The chemical problem here is a surface that asks for two things at once. The target, the HotDog ACOT-type domain-containing protein from Gemella, belongs to a fold family known for enzymes that cleave acyl-CoA thioesters. At the chosen site, greasy and aromatic side chains lie beside exposed backbone, and acidic groups sit a short distance from a basic one. A binder has to bury nonpolar surface against the first while placing the right charge opposite the second. The binder is a minibinder of 68 residues. Every structure described below is a model, and whether a mutation strengthens, weakens or leaves binding alone is likewise a computed judgement, not a measurement.

Target sequence: MQEVMNYKDTRIENFHTIYPNHMNRHDTLFGGQTLYWLDDVQGLVIRRYTHLPFFTASIDTYQFLDVVHRHEALIINSYISRVGTRSVEIFAELSAFNHETRHTRLVGICFSTFAINRDTVLEKPLPKVEYTDEISKFVSSSYADRQSGKLSARQFCKEYLKYYNK

Starting binder sequence: GYEEMTFEELSALVRRHKRQNQFGAAYDVIDAMMAMNADNPKRQKAILRLFLQVIKAQKAYERAVAAS

Here is the predicted structure of the unmutated complex.
């Protein structure tokens, strides 16, 4: 019997306060600091999903939409967006919370691939993941169009923003 | 400045900073590379590979320091 999980069971949400030591010389958050934190979050997504040893195979897409400033908080919301035979895709939504305006805005998205080490024997197929709301269904169902090039990263973000702003 | 360097020269500079455990310097170069190549998807993919390499090296370095 193949296991089925709800995508929410794989979801991790982390908040990071932005301090001066996180800022580049242009007074915006270092891309490296963002991706460093994102790699940690996505490792936790894997740990919620499986005990099998996965590694980060690639960062497939990182769409920068806006800078993050000092005195803002970076919010990383991430979950499994596709299950392959020996790999998973992990989606991340990056938001900034502005303490002055109390507004939250989308600042980026990321798709990454995590894979099982080639030496690991799979005794069962990886658990399936089901998507139960409009935004997670859009993210997961877009995979084929994102891989074929029918849906560019910029087009994905335009559509994603419609759900994000609801 | 970075503007006068080729993509290959900047990539080599990132790898040099990584080898020297100068992770902040590596990220500074990578941030510039991302901005300079914003409209080049092929180069964006190559830069993301560099990002991942530097992140993995930094985390390995930090684990080694924590264990000593």
């Amino acid at each position: 019997m193949q296991e089925v999980m709800n995508y929410k069971d794989t979801r991790i949400e982390n908040f990071h306060t932005i301090y001066p030591n996180h800022m580049n010389r242009h007074d915006t958050l270092f891309g490296g600091q963002t991706l460093y934190w994102l790699d940690d979050v996505q490792g936790l997504v894997i740990r919620r999903y499986t005990h099998l040893p996965f590694f980060t195979a690639s960062i497939d897409t990182y769409q920068f939409l806006d800078v993050v400033h000092r005195h803002e908080a970076l919010i990383i919301n991430s979950y499994i967006s596709r299950v392959g035979t020996r790999s998973v895709e992990i989606f991340a939504e990056l938001s900034a919370f502005n303490h002055e305006t109390r507004h939250t805005r989308l600042v980026g998205i990321c798709f990454s691939t995590f894979a099982i080490n080639r030496d690991t024997v799979l005794e069962k197929p990886l658990p399936k993941v089901e998507y139960t709301d409009e935004i997670s269904k859009f993210v997961s169902s877009s995979y084929a169009d994102r891989q074929s090039g029918k849906l560019s990263a910029r087009q994905f973000c335009k559509e994603y923003l419609k759900y994000y702003n609801k | 400045g970075y503007e006068e360097m080729t993509f290959e020269e900047l990539s080599a500079l990132v790898r040099r900073h990584k080898r020297q455990n100068q992770f902040g310097a590596a990220y500074d170069v990578i941030d510039a590379m991302m901005a300079m190549n914003a409209d080049n998807p092929k180069r964006q993919k190559a830069i993301l590979r560099l990002f991942l390499q530097v992140i993995k090296a930094q985390k390995a370095y930090e684990r080694a320091v924590a264990a000593s």

The binder meets the target mainly through its second and third helices. On helix 3, Leu48, Phe51, Leu52 and Ile55 form a nonpolar face against target strand residues Thr56, Ser58, Ile59, Thr61 and Tyr62 and target helix residues Gly31, Gly32, Leu35 and Tyr36. Further along that helix, Lys59 pairs with target Asp39 and Asp40, and Glu62 hydrogen-bonds to target Tyr36. On helix 2, Asp28 pairs with target Arg25, while Tyr27 and Asp31 meet the glycines at 32 and 31. This starting binder is the first current lead.

## Trial 1: Ala38 to Asn

The mutation is Ala38 to Asn, in a binder loop. The binder bearing it is predicted to perform about like the current lead, which therefore stays unchanged. Neither the small nonpolar alanine nor the polar asparagine makes a steady contact with the target. A change of polarity out here probably matters little because the side chain has no partner to gain or lose.

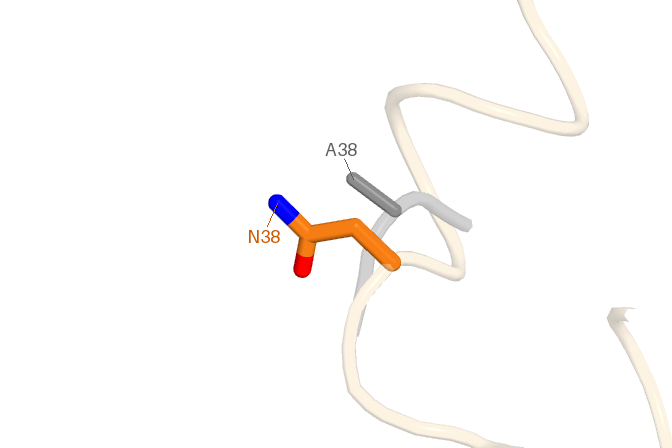
Close-up of Ala38 to Asn, with the old side chain gray and the new one orange; target residues are blue in these views, but none is close enough to be drawn here. Dashes in these pictures mark polar contacts in a single prediction; the text follows the consensus of the predictions, so the two can differ.

## Trial 2: Tyr27 to Phe with Lys59 to Arg

Two mutations arrive together: Tyr27 to Phe on helix 2 and Lys59 to Arg on helix 3. The pair is predicted to underperform the current lead by a large margin, and neither is kept. Phe27 still rests on target Gly32, having lost only the tyrosine's hydroxyl. Arg59 keeps lysine's salt bridges to Asp39 and Asp40 and its hydrogen bond to the backbone of Tyr36, and adds one to the Tyr36 side chain. Nearby, the binder's Phe51 trades Gly31 for Ile59. These contacts do not explain so large a drop, and the trial cannot say which mutation is responsible.

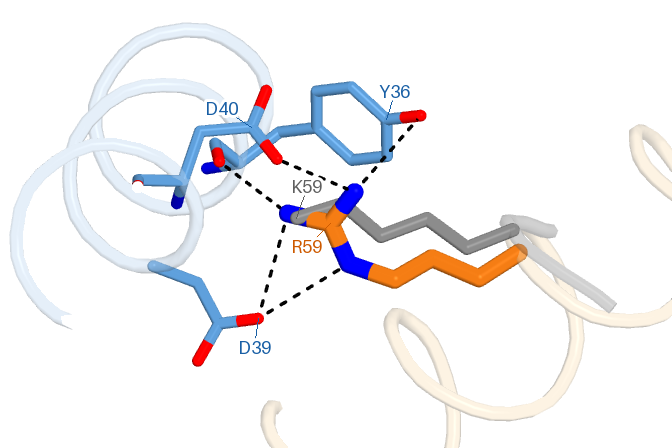
Close-up of Lys59 to Arg, near target residues Tyr36, Asp39 and Asp40.

## Trial 3: Leu48 to Asn

Here Leu48 to Asn is tested alone, on the face of helix 3 that meets the target's strands. Its modelled effect on target engagement is a plain reduction relative to the current lead, so Leu48 remains. Leucine lies against target Ile59, Thr61 and Tyr62. Asparagine touches only Ile59, though it gains a hydrogen bond to that residue's backbone. The likely reason for the loss is that a polar side chain gives up nonpolar contact, which one hydrogen bond does not repay.

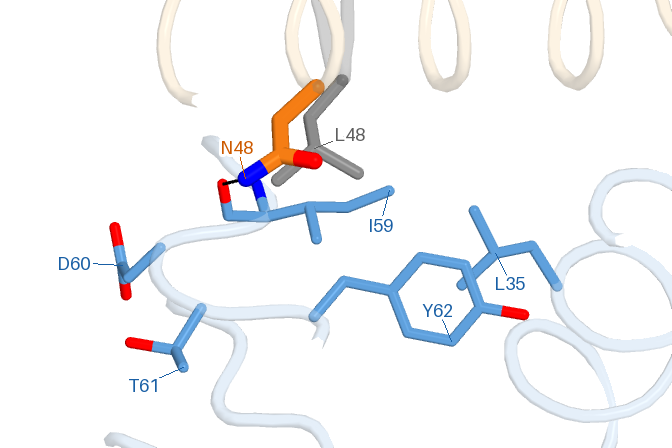
Close-up of Leu48 to Asn, near target residues Leu35, Ile59, Asp60, Thr61 and Tyr62.

## Trial 4: Asp28 to Glu

This mutation, Asp28 to Glu, keeps the negative charge on helix 2 and lengthens the side chain. Once it is in the sequence, affinity is expected to be essentially unchanged, and the current lead keeps Asp28. Both residues form a salt bridge with target Arg25. Glutamate also reaches Asn24, Phe30 and the backbone of Arg25, while Ile55 elsewhere on the binder loses its contact with Asp39. Keeping the charge opposite Arg25 probably matters more than the extra length.

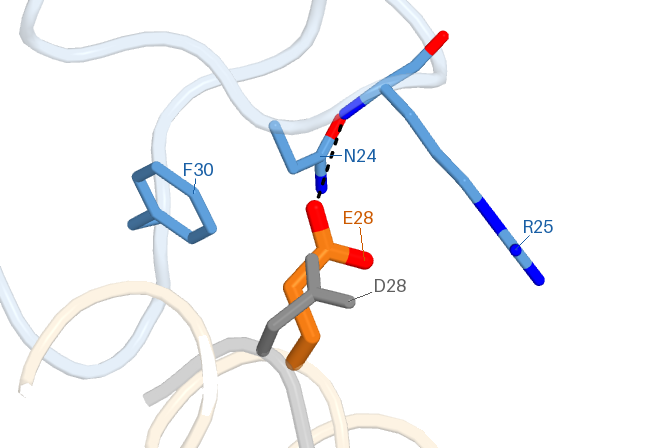
Close-up of Asp28 to Glu, near target residues Asn24, Arg25 and Phe30.

## Trial 5: Asp31 to Val with Glu62 to Gly

The mutations are Asp31 to Val on helix 2 and Glu62 to Gly near the end of helix 3. With both introduced, the predicted affinity of the binder for the target falls, and the current lead stands. Asp31 had hydrogen-bonded to the backbone of target Gly31, whereas Val31 only grazes Gly31 and Phe64. Glu62 had both hydrogen-bonded to and rested against Tyr36, whereas Gly62 has no side chain to do either. Losing two polar contacts plausibly accounts for the decline, but how much each contributes is unknown.

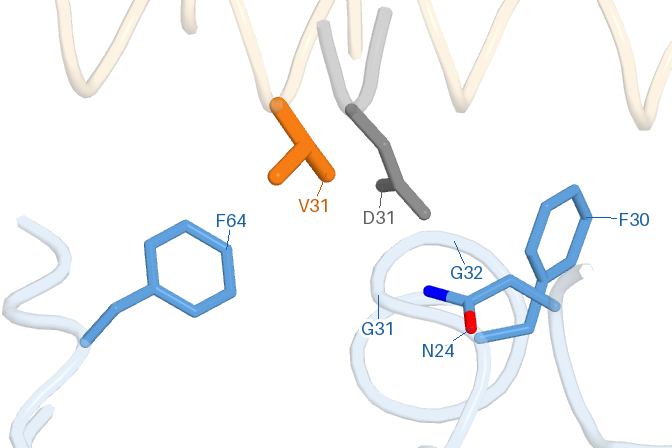
Close-up of Asp31 to Val, near target residues Asn24, Phe30, Gly31, Gly32 and Phe64.

## Trial 6: Leu48 to Ile with Leu52 to Ala

Two neighbors on the nonpolar face of helix 3 change: Leu48 to Ile and Leu52 to Ala. The computed call is that binding is well down, and both leucines stay in the current lead. Ile48 retains Ile59 but loses Thr61 and Tyr62. Ala52 no longer reaches Thr56, Ser58 or Ile59, and the binder's Lys56 also loses its hydrogen bond to the backbone of Thr56. Lost nonpolar contact along the strands is the probable cause, with the shares of the two mutations unresolved.

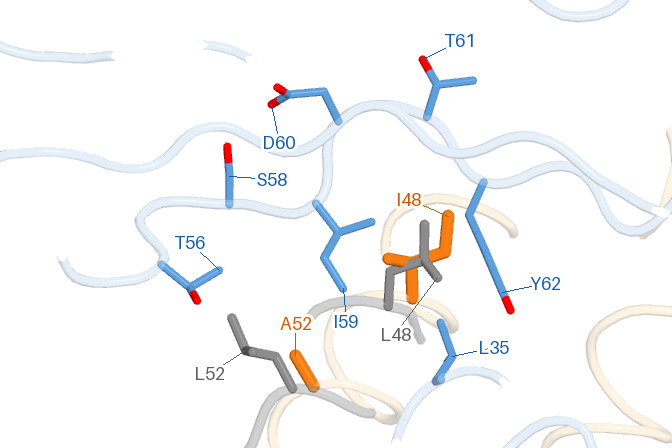
Close-up of Leu48 to Ile and Leu52 to Ala, near target residues Leu35, Thr56, Ser58, Ile59, Asp60, Thr61 and Tyr62.

## Trial 7: Val14 to Ala

The single mutation Val14 to Ala falls on helix 1, away from the target. Compared with the current lead, it is predicted to enhance affinity for the target, so Ala14 is carried forward. Neither side chain makes a steady contact with the target, and the only listed change at the interface is a loss, that of Ile55 against Asp39. The contacts therefore offer no explanation for the gain.

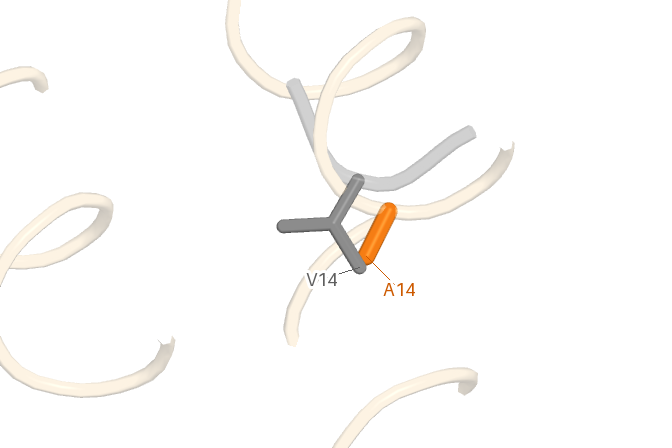
Close-up of Val14 to Ala, with no target residue close enough to be drawn.

## Trial 8: Tyr27 to Thr with Phe51 to Met and Leu52 to Phe

Three mutations are combined: Tyr27 to Thr on helix 2, and Phe51 to Met and Leu52 to Phe on helix 3. The binder bearing them is predicted to underperform the current lead, which keeps its original residues. Thr27 holds Gly32 but loses Phe30; Met51 holds Gly32 and Leu35 but loses Gly31; Phe52 holds Thr56 and Ile59 but loses Ser58. Lys56 swaps its hydrogen bond to the backbone of Thr56 for a salt bridge with Asp39. Reduced aromatic and nonpolar contact may be to blame, though no one mutation can be singled out.

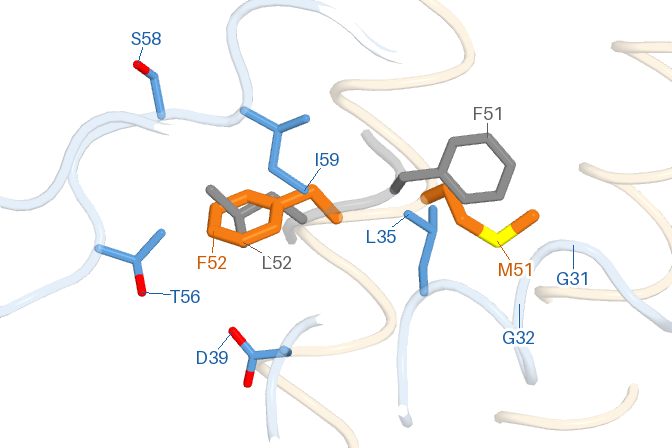
Close-up of Phe51 to Met and Leu52 to Phe, near target residues Gly31, Gly32, Leu35, Asp39, Thr56, Ser58 and Ile59.

## Trial 9: Leu48 to Thr

Position 48 changes alone again, this time Leu48 to Thr. Its modelled effect on target engagement is a large reduction relative to the current lead, and leucine is retained. Threonine, like asparagine in trial 3, hydrogen-bonds to the backbone of Ile59 and touches that residue, but loses Thr61 and Tyr62. A smaller, more polar side chain probably covers too little of this nonpolar patch.

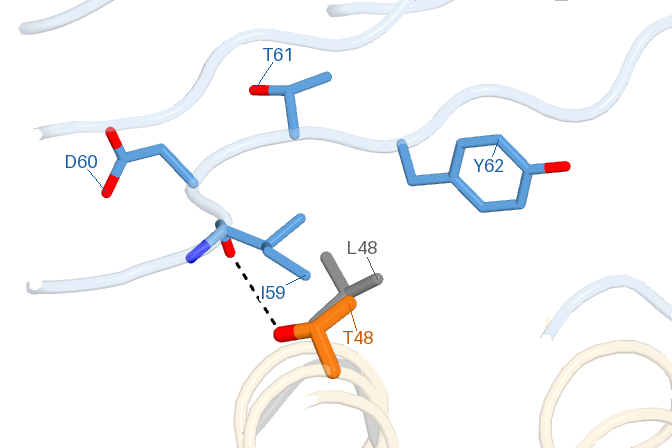
Close-up of Leu48 to Thr, near target residues Ile59, Asp60, Thr61 and Tyr62.

## Trial 10: Lys56 to Arg with Gln58 to Arg

Both mutations, Lys56 to Arg and Gln58 to Arg, place arginine on helix 3. Once they are in the sequence, affinity is predicted to be higher, and the pair joins the current lead. Arg56 preserves the hydrogen bond to the backbone of Thr56. Arg58 still lies against Tyr36, as glutamine did, and adds a hydrogen bond to target Gln33. That new polar contact may help, but the two arginines are not tested apart.

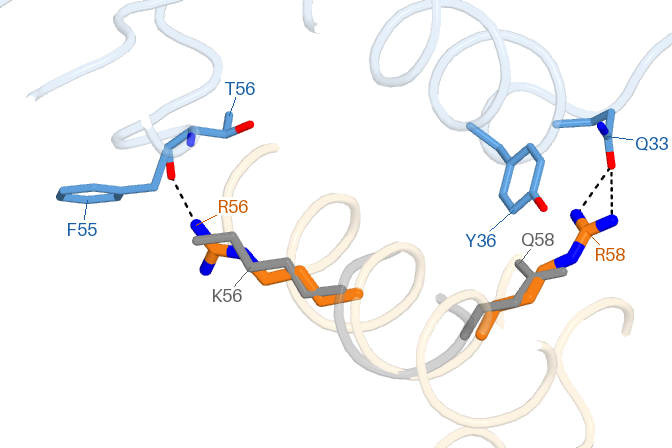
Close-up of Lys56 to Arg and Gln58 to Arg, near target residues Gln33, Tyr36, Phe55 and Thr56.

## Trial 11: Val29 to Ile with Asn40 to Asp

The mutations are Val29 to Ile on helix 2 and Asn40 to Asp in a loop. With both introduced, the predicted affinity of the binder for the target holds about steady, and neither is adopted. All four side chains, old and new, lack steady contact with the target. That fits a small effect, since no direct interaction is made or broken.

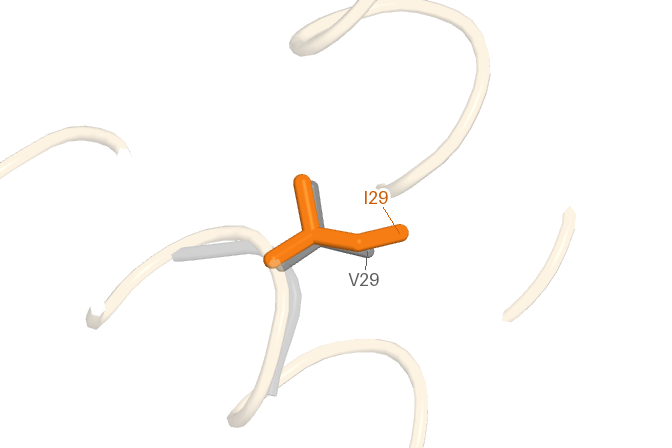
Close-up of Val29 to Ile, with no target residue close enough to be drawn.

## Trial 12: Arg56 to Lys with Lys59 to Arg

Arg56 to Lys restores the earlier residue at 56, while Lys59 to Arg returns in a new pairing. The computed call is that binding is down, so the current lead keeps Arg56 and Lys59. Each replacement preserves its predecessor's listed contacts: the backbone of Thr56 for position 56, and Tyr36, Asp39 and Asp40 for position 59. Charge is preserved too, so the contacts leave the decline unexplained.

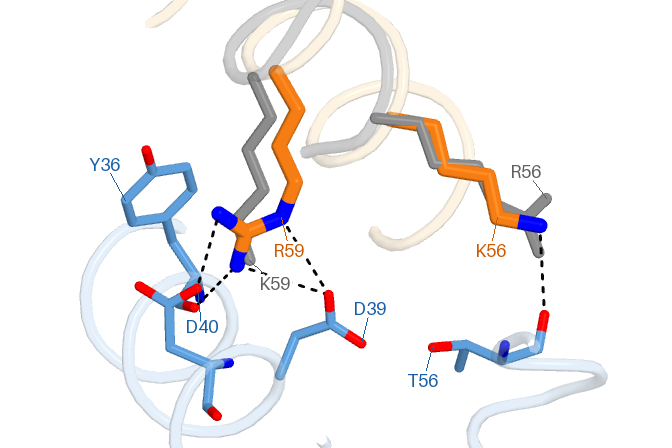
Close-up of Arg56 to Lys and Lys59 to Arg, near target residues Tyr36, Asp39, Asp40 and Thr56.

## Trial 13: Gly24 to Phe with Ala38 to Glu and Asn40 to Asp

Three mutations come together: Gly24 to Phe on helix 2, and Ala38 to Glu and Asn40 to Asp in the loop that follows. Compared with the current lead, the set is predicted to enhance affinity for the target, and all three are carried forward. Gly24 had grazed target Phe30, and Phe24 now rests firmly against it. Glu38 makes no steady contact, losing alanine's faint touch on Arg154, and Asp40 makes none either. Added aromatic contact at 24 is a plausible contributor, but the trial does not isolate it.

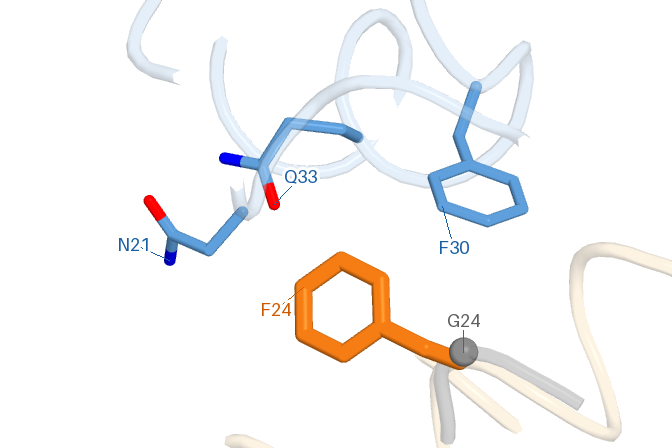
Close-up of Gly24 to Phe, near target residues Asn21, Phe30 and Gln33.

## Trial 14: Ile55 to Glu

Ile55 to Glu puts a negative charge in the middle of helix 3's nonpolar face. The binder bearing it is predicted to fall far behind the current lead, which keeps isoleucine. Ile55 lies against target Leu35 and Tyr36. Glu55 keeps Tyr36, loses Leu35 and comes close to Asp39, which carries the same charge. Repulsion between the two acids, along with lost nonpolar contact, is the likely reason.

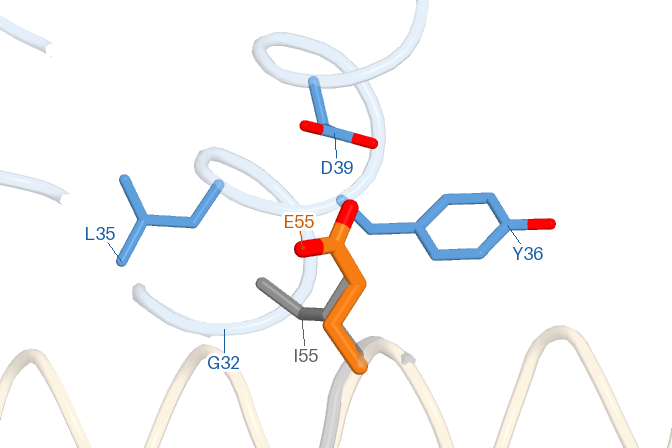
Close-up of Ile55 to Glu, near target residues Gly32, Leu35, Tyr36 and Asp39.

## Trial 15: Leu48 to Phe with Lys59 to Arg and Glu62 to Gln

All three mutations lie on helix 3: Leu48 to Phe, Lys59 to Arg and Glu62 to Gln. Their modelled effect on target engagement is a large reduction relative to the current lead, and none is kept. Phe48 still meets Ile59, Thr61 and Tyr62. Arg59 retains both salt bridges and adds a hydrogen bond to the backbone of Tyr36. Gln62 keeps its hydrogen bond to Tyr36 but no longer rests against the ring. That one loss seems too small to explain the result, and the mutations cannot be separated.

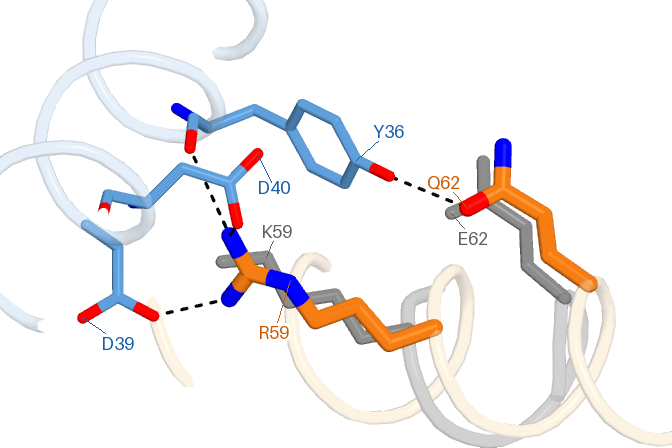
Close-up of Lys59 to Arg and Glu62 to Gln, near target residues Tyr36, Asp39 and Asp40.

## Trial 16: Leu48 to Ala with Arg58 to Asp

The mutations are Leu48 to Ala and Arg58 to Asp, both on helix 3. Once they are in the sequence, affinity is expected to be much lower, and the current lead stands. Ala48 touches only Ile59, losing Thr61 and Tyr62. Asp58 still lies against Tyr36 but gives up arginine's hydrogen bond to Gln33. The smaller side chain and the lost polar contact both plausibly hurt, in unknown proportion.

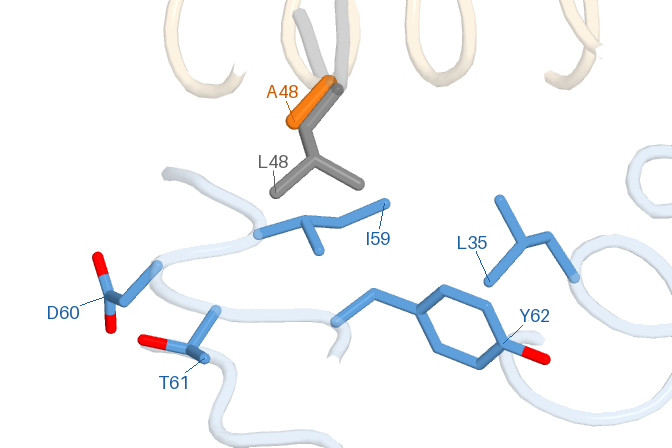
Close-up of Leu48 to Ala, near target residues Leu35, Ile59, Asp60, Thr61 and Tyr62.

## The final design

The overall best is the lead from trial 13, carrying Ala14, Phe24, Glu38, Asp40, Arg56 and Arg58. It is predicted to bind far better than the starting binder.

Final binder sequence: GYEEMTFEELSALARRHKRQNQFFAAYDVIDAMMAMNEDDPKRQKAILRLFLQVIRARKAYERAVAAS

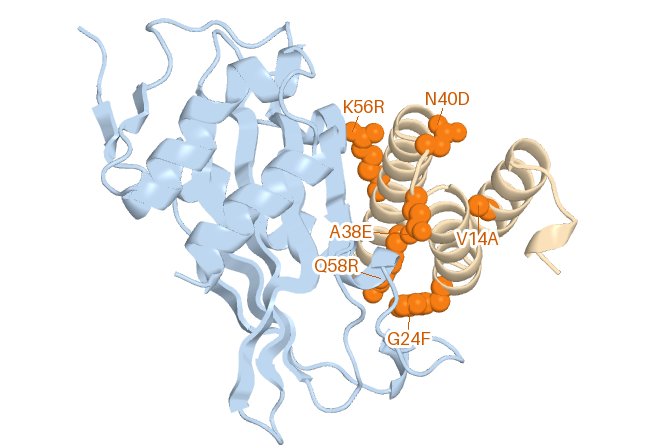
The whole final complex, with the target pale blue, the binder pale orange, and the side chains that differ from the starting binder shown as orange spheres.

## What this target wants from a binder

The predictions favor a nonpolar stripe on helix 3. Position 48 gives the clearest lesson: leucine suits the patch of Ile59, Thr61 and Tyr62, and asparagine and threonine each weaken predicted binding on their own. Isoleucine, alanine and phenylalanine also accompany losses, but only alongside other mutations. Position 55 needs a nonpolar side chain against Leu35 and Tyr36, and an acid there, near Asp39, is to be avoided. Phe51 and Leu52 look worth keeping, though their replacements are never tested alone.

Around that stripe, charge should complement the target. An acid at 28 suits Arg25, and aspartate and glutamate serve about equally well. A base at 59 faces Asp39 and Asp40. Lysine is the safer choice, since arginine appears in three losing combinations, though never by itself. Asp31 and Glu62 supply hydrogen bonds that are best preserved, with the same caution about combined tests. Arginines at 56 and 58 are favored as a pair, and an aromatic residue at 24, against Phe30, is a promising but unisolated addition.

Positions without steady contacts, such as 29, 38 and 40, appear tolerant. Yet Val14 to Ala, far from the target, is predicted to help, a reminder that listed contacts do not account for everything.